The starting design is a 92-residue helical minibinder that lays its second helix across the β-sheet of an AsnC family transcriptional regulator from Candidatus Woesearchaeota, possibly a single domain of that protein.

Target: MTAAMHWGDPLISAFVLIAVRAGREKKVLNEIQGVKGIEFVNELYGEWDLIAKLEGEQLEAIDHIISDDIRTNPDVKLTSTMIVAR

Starting binder: SSEDAEEVIELIAALPEQYRVLKDAIENDQGRDEELIRNLREIFGELLESADELIEELRRKGEEGLAEKLQGKRDYEARKWDREMKIAERLQ

Structure prediction before any mutation:
């Protein structure tokens, strides 16, 4: 597909800190790591439980991933987003 | 904006702590997460670039006092991160 060959275009990155219900860290990680637009998810230790890197063509795409694919998870308690515009 | 730069620097500040916790887990025989280490390095690099761009934008807008304050925080956290990474290399 011709559109898929535009790999030089800049993307917006976002880093999302995620707090989950105790004991659900790996479960939530596995449930969201395959979501389109999530580049990776890792377990953290301490105040936050997971960190995810999101990529999107625009801020709205980032917001949709957070609201529809992360915050809808019943084991997710809180998120904190840091958006990196390029 | 200045809020964006502060948020990026706050995340940079958190990375040495995450690395320290991982290092402690390795030393206590809880295993090693090489994927997390690799991803933390990627995150750190991208956040540093973003912080530098945002700080420079503040300078262009004449917010030199705030830019200098944030530059100091950014440089402090980058040195802290570098020390933690060098310590980890010696443990591996």

The binder's I43 nestles among target F15, F40 and I51, and its L47 rests on target V84. Binder L36 and N39 meet target N42, the latter through a hydrogen bond. Binder E42 and E46 form salt bridges with target K53, and E46 also reaches target R86.

Every structure and binding effect here is a computed prediction, not a measurement. Swaps are always in the binder, and each mutant is compared with the baseline, the best design so far.

## Mutant 1: V8L

V8, on the first helix, has no stable contact with the target. Lengthening it is computed to be unfavorable. The mutant cannot be placed reliably, so contacts offer no explanation.

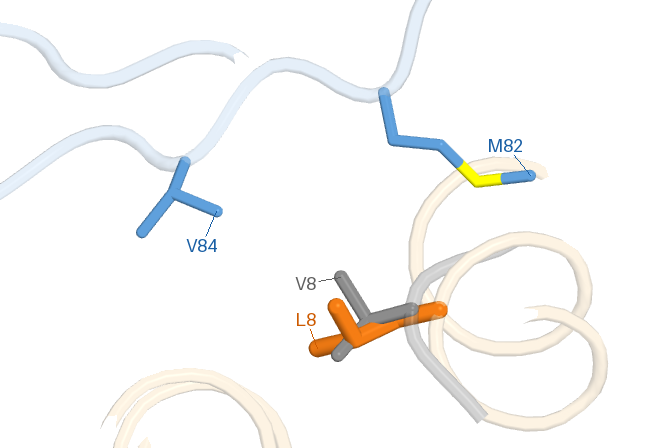
V8L is overlaid on the earlier pose near target M82 and V84, with the old side chain gray, the new one orange and target residues blue. Here and below, any dashes link polar atoms that lie close in one sampled model; the discussion ignores those that don't recur across predictions.

## Mutant 2: V21I+S50V

V21, on the first helix, makes no lasting contact, and S50, on the second, grazes target V84. The pair is computed to be unfavorable. Both swaps add hydrophobic bulk, but the binding mode is too uncertain to blame either.

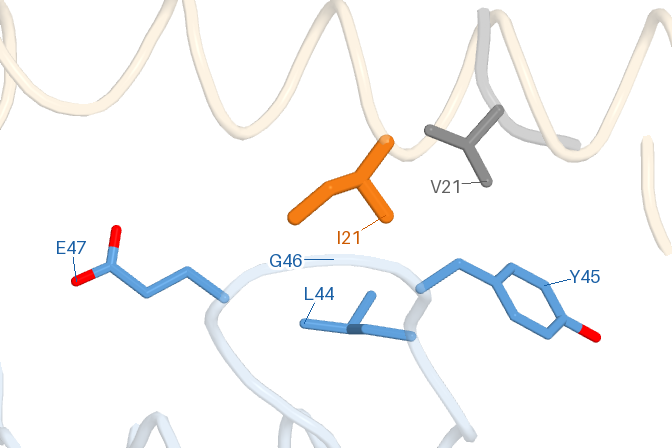
V21I is overlaid on the earlier pose beside target L44, Y45, G46 and E47.

## Mutant 3: L36Q

L36 lies against target N42 near the start of the second helix. The swap is computed to be strongly favorable, and it enters the baseline. Q36 keeps the contact and adds a hydrogen bond from its own backbone to N42. Elsewhere, binder Q18 gains target Y45 and binder E53 gains target A85. A neutral amide probably suits this polar edge better than leucine, letting the whole binder settle.

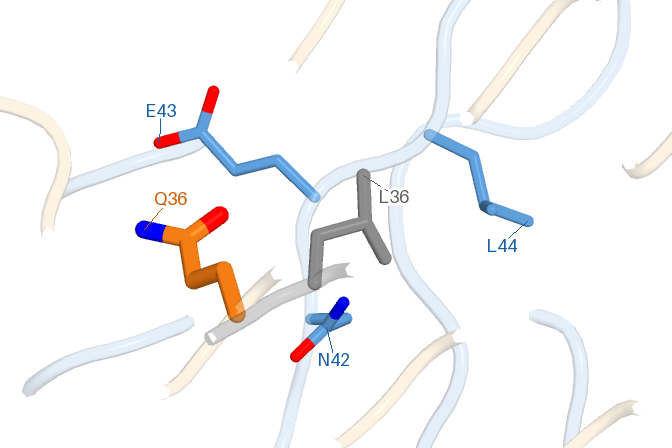
L36Q is shown with target N42, E43 and L44.

## Mutant 4: Q30K

Q30 sits in the loop between the first two helices, with no steady hold on the target. A lysine here is computed to be unfavorable. It finds no partner either, leaving the loss unexplained.

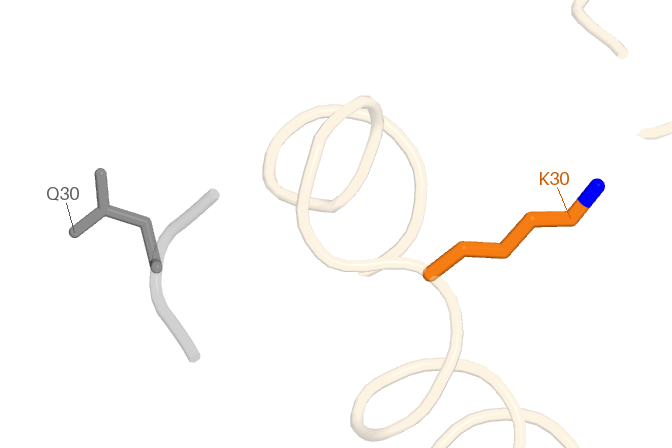
Q30K is shown with the old binder laid onto the new pose and no target residue close enough to draw.

## Mutant 5: V8W+E53L

V8 now brushes target M82, and E53, on the second helix, leans on target A85. Together the swaps are computed to be very unfavorable. W8 reaches target M82 and I83, and L53 keeps A85, but binder S50 loses target V84. The bulky ring may displace the binder, or the glutamate may be missed.

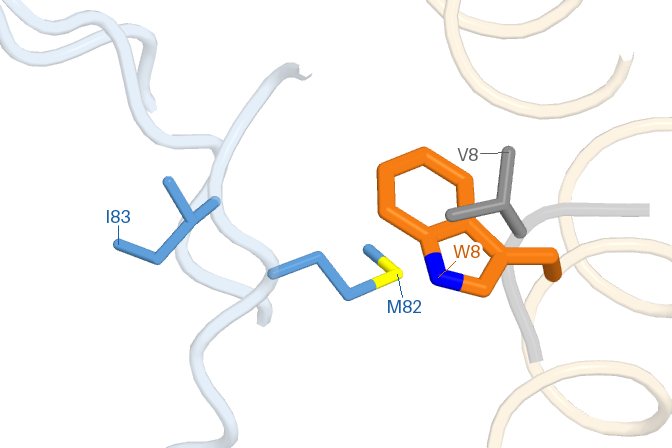
V8W is shown with target M82 and I83.

## Mutant 6: L40Q+E53R

L40, on the second helix, only skims target N42, while E53 rests on target A85. This mutant is computed to be strongly unfavorable. Yet Q40 hydrogen-bonds to N42, and R53 bonds to the A85 backbone and touches target R86. Placing arginine beside arginine may be costly, as may losing a leucine that could support the binder's fold.

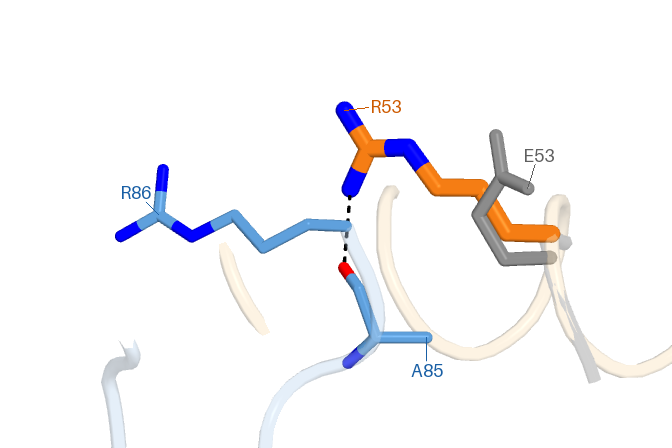
E53R is shown with target A85 and R86.

## Mutant 7: Q18L+E42W

Q18, on the first helix, touches target L44 and Y45 and hydrogen-bonds to the Y45 backbone. E42 contacts target F40 and pairs with K53, despite the target's like-charged E39 nearby. Replacing both is computed to be highly unfavorable, and no dependable pose emerges. Neither new side chain can supply the old polar interaction, a plausible cause.

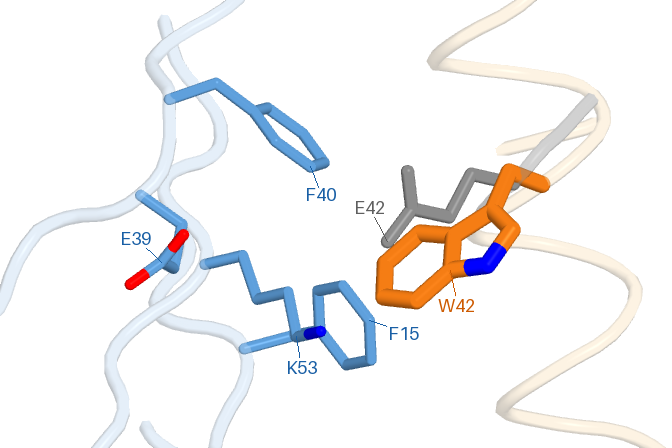
E42W is shown with target F15, E39, F40 and K53.

## Mutant 8: E7Q+Q36L

E7, on the first helix, lies against target M82, and Q36 holds target N42 by contact and a backbone hydrogen bond. The combination is computed to be very unfavorable, with the binder's placement left uncertain. Undoing the earlier gain at position 36 is the likely cause, though E7Q may contribute.

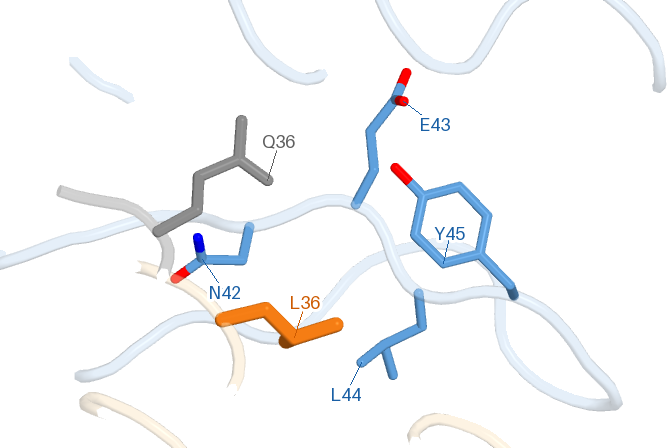
Q36L is shown with target N42, E43, L44 and Y45.

## Mutant 9: Q18N+L54Y

Q18 touches target L44 and Y45 and bonds to the Y45 backbone, while L54, on the second helix, has no regular partner. The pair is computed to be favorable, so both swaps join the baseline. The shorter N18 preserves the glutamine's contacts. Y54 covers target A85 and hydrogen-bonds to the backbone of target I83, and binder S50 shifts from target V84 to A85. The tyrosine plausibly adds an anchor, although the credit cannot be divided.

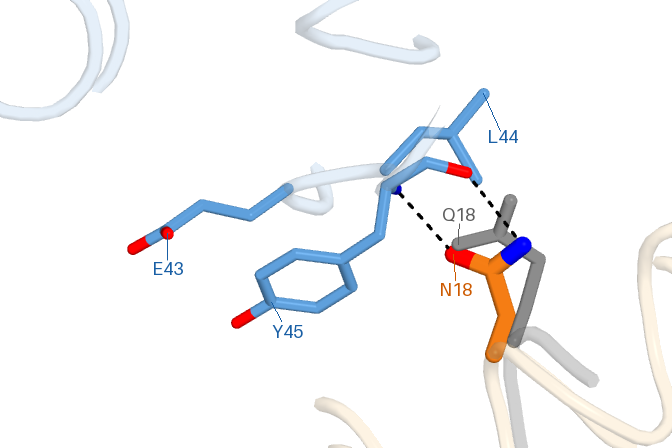
Q18N is shown with target E43, L44 and Y45.

## Mutant 10: E7M+Y54F

E7 now only grazes target M82, and Y54 engages target A85 and the I83 backbone. These swaps are computed to be unfavorable. Binder M7 and V8 settle against M82, and F54 keeps A85, but the bond to I83 disappears and binder S50 loses A85. This suggests the tyrosine's hydroxyl matters, although E7M is not ruled out.

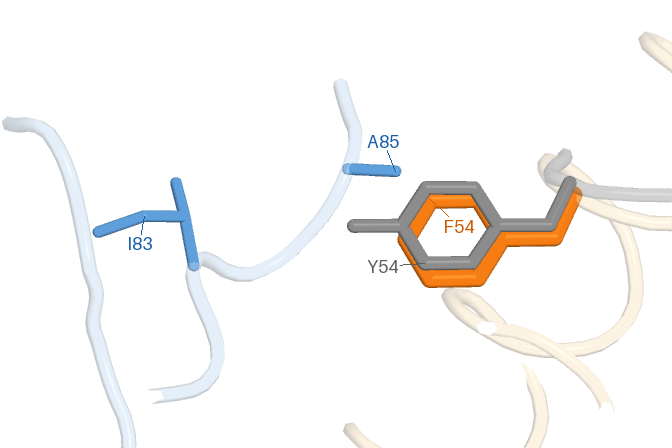
Y54F is shown with target I83 and A85.

## Mutant 11: N18Q+Q36K

N18 contacts target L44 and Y45 and bonds to the Y45 backbone. Q36 holds target N42 and now also bonds to the backbone of target E43. Changing the two is computed to be unfavorable. Q18 keeps its hydrogen bond but no longer lies against Y45. K36 forms a salt bridge with E43, while binder R32 loses its own bridge to that residue, so the new charge may merely displace an existing partner.

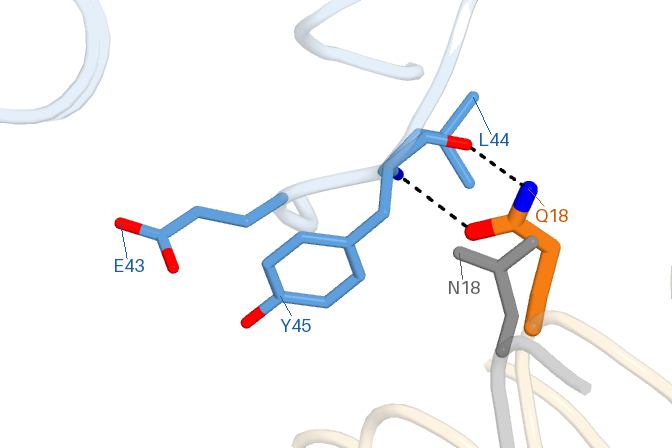
N18Q is shown with target E43, L44 and Y45.

## Mutant 12: Q36L

Q36 engages target N42 and the E43 backbone. On its own, the return to leucine is computed to be strongly unfavorable, and the complex can no longer be modelled with confidence. This isolates the glutamine's importance, probably as a polar group at a polar site.

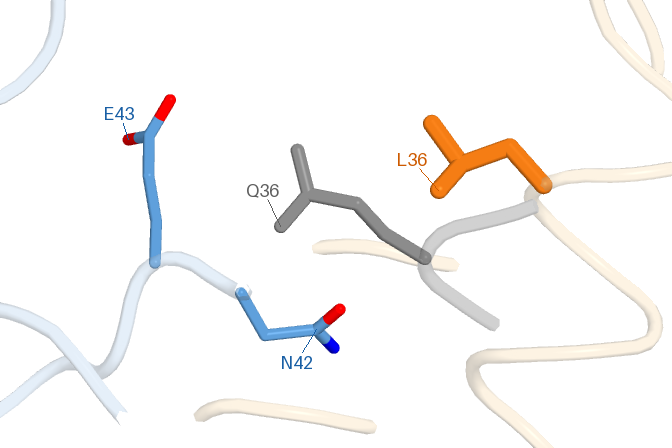
Q36L is overlaid on the earlier pose beside target N42 and E43.

## Mutant 13: E7A+V21R

E7 makes glancing contact with target M82, and V21 now rests on target Y45. The double swap is computed to be favorable and becomes the baseline. A7 and R21 keep those same contacts, while binder N18 loses target L44 and Q36 loses its bond to target E43. The contacts do not explain the gain. Arginine can lie well along an aromatic ring and alanine favors helices, so either might help.

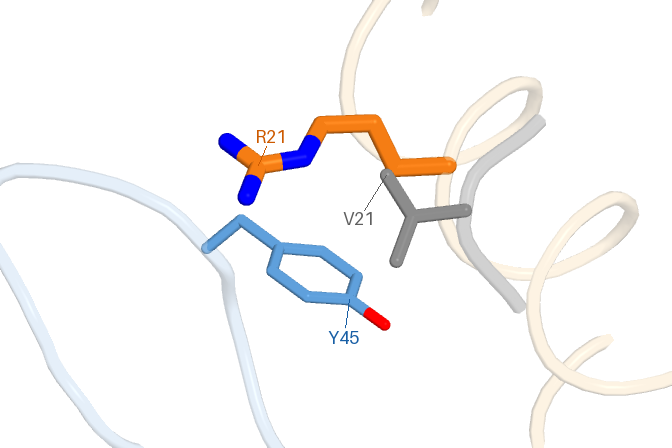
V21R is shown with target Y45.

## Mutant 14: V8A+Q30K

V8 lightly touches target M82, and Q30 remains free of the target. This pairing is computed to be unfavorable. A8 sits against M82, K30 stays unengaged, and binder N18, L22 and R32 pick up target L44, Y45 and N30, respectively. Q30K was already costly alone and may account for the result.

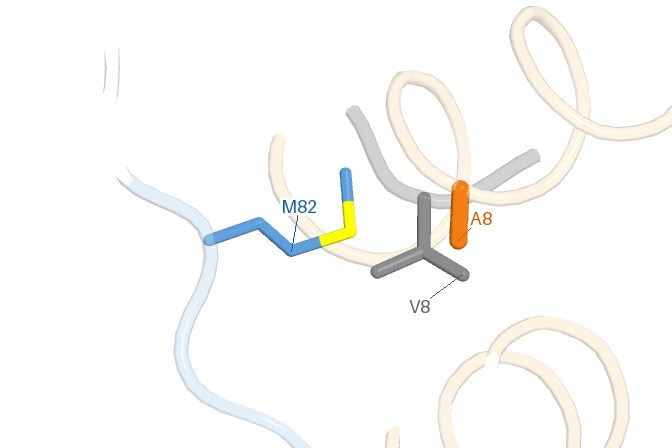
V8A is shown with target M82.

## Mutant 15: R21H+Q36R

R21 lies on target Y45, and Q36 touches and bonds to target N42. The mutant is computed to be highly unfavorable. Both replacements retain those contacts, though binder E42 loses target F40. As with lysine, a positive charge at position 36 may sit poorly near the binder's own R32, but R21H could also be responsible.

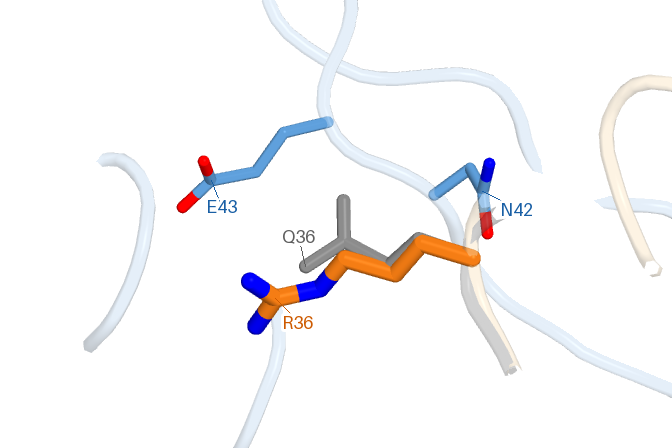
Q36R is shown with target N42 and E43.

## Mutant 16: E46M+K80V

E46 rests on target F15 and forms a salt bridge with target K53. K80, on the third helix, has no steady target contact. Swapping both is computed to be unfavorable. M46 touches F15 and K53 but cannot pair charges, and V80 remains unengaged. The missing salt bridge is the likeliest cost, though the valine could also weaken its helix.

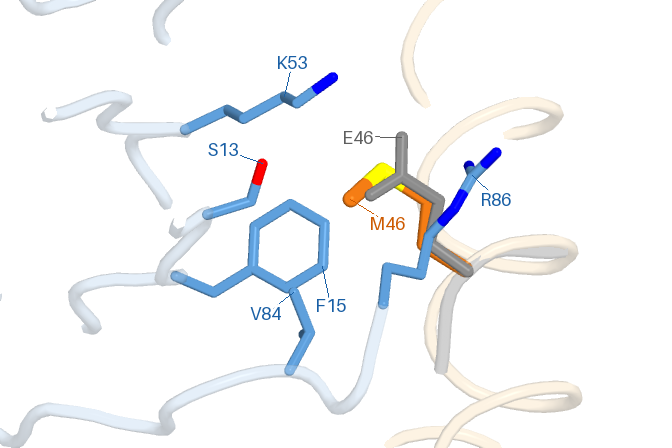
E46M is shown with target S13, F15, K53, V84 and R86.

## Mutant 17: A25D+Q36L

A25, on the first helix, just reaches target Y45, and Q36 holds target N42. The result is computed to be very unfavorable. D25 gains a hydrogen bond to Y45, but L36 loses the backbone bond to N42 and nearly all contact with it. Whatever the aspartate offers, it does not appear to offset losing the glutamine.

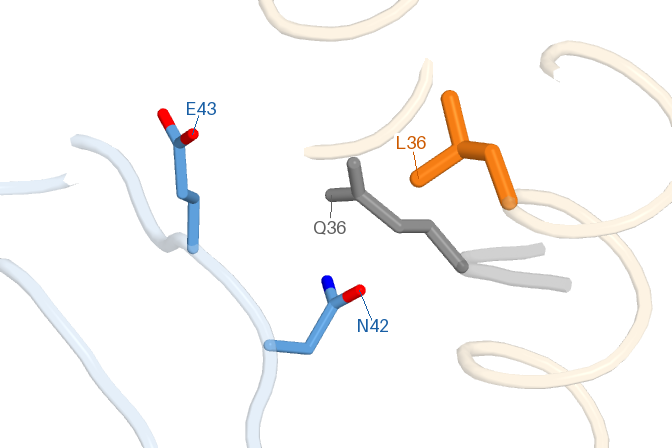
Q36L is shown with target N42 and E43.

## Mutant 18: N18M

N18 touches target Y45 and hydrogen-bonds to its backbone. Methionine here is computed to be strongly unfavorable. M18 lies against target L44 instead, and the hydrogen bond vanishes, although binder L22 and A25 gain contact with Y45. The target's backbone seems to need a polar partner, which asparagine and glutamine both provide.

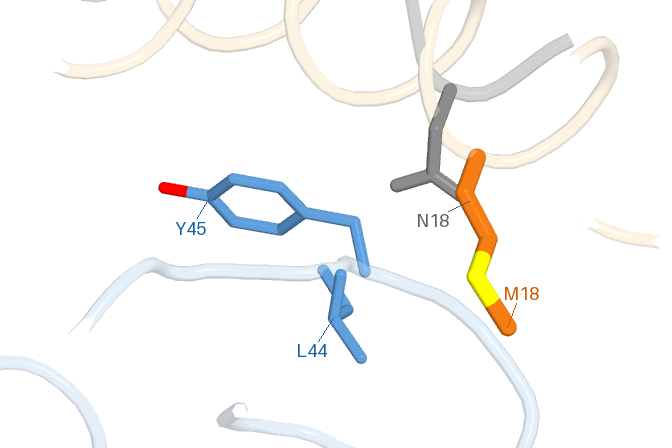
N18M is shown with target L44 and Y45.

## Mutant 19: E6D+N28S

Neither E6 nor N28, both on the first helix, makes a stable target contact. These modest-looking swaps are computed to be very unfavorable. The new residues also stay clear, and binder Q36 even regains its bond to the target's E43 backbone. The interface does not explain the loss, which might arise within the binder's fold.

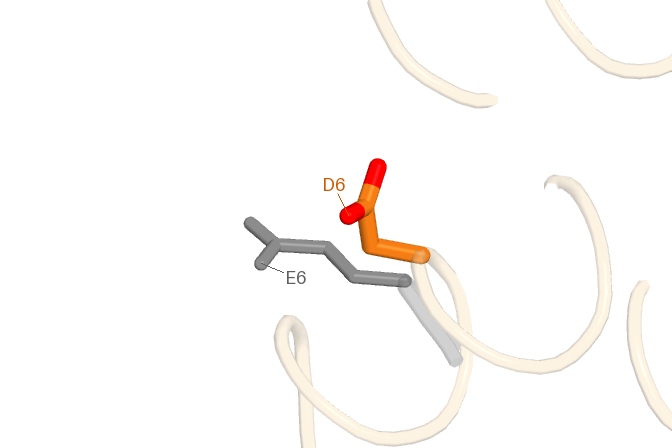
E6D is shown with no target residue close enough to draw.

## The final design

The best design is mutant 13, carrying E7A+Q18N+V21R+L36Q+L54Y. It is computed to be far more favorable than the start, with a confidently predicted interface.

Final binder: SSEDAEAVIELIAALPENYRRLKDAIENDQGRDEEQIRNLREIFGELLESADEYIEELRRKGEEGLAEKLQGKRDYEARKWDREMKIAERLQ

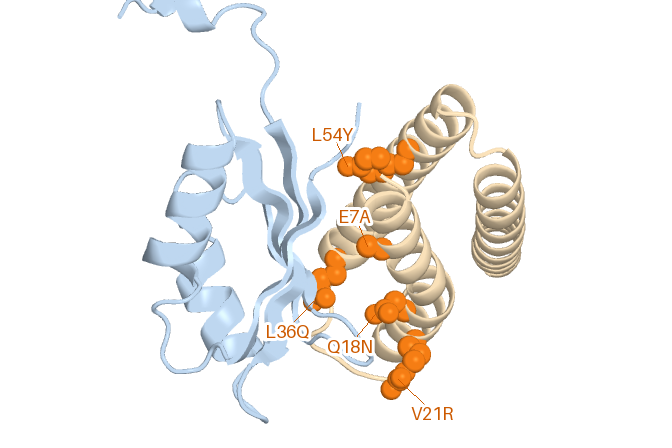
The final complex shows the target in pale blue and the binder in pale orange, with side chains that differ from the start as orange spheres.

## What this target wants

The predictions favor a hydrophobic center surrounded by well-placed polar groups. In the models, binder I43 and L47 cover target F15, with I43 also reaching F40 and I51, while binder L11 meets target L17 and M82. These positions were never varied. Acidic side chains at binder positions 42 and 46 complement target K53, although their value is inferred only from double swaps.

The clearest preferences are for neutral amides: glutamine at binder position 36, facing target N42, and asparagine at 18, bonding to the target's Y45 backbone. Binder N39 also bonds to N42, and R21 and R32 flank Y45. At the other end, the favored design has tyrosine at 54, bonding to the target's I83 backbone, with binder S50 and E53 against target A85.

The predictions argue against leucine at binder position 36 and methionine at 18, and more tentatively against a positive charge at 36, replacing E53, or added bulk at 8. Extra contacts alone do not ensure better predicted binding, and even swaps away from the interface, such as Q30K, can be costly.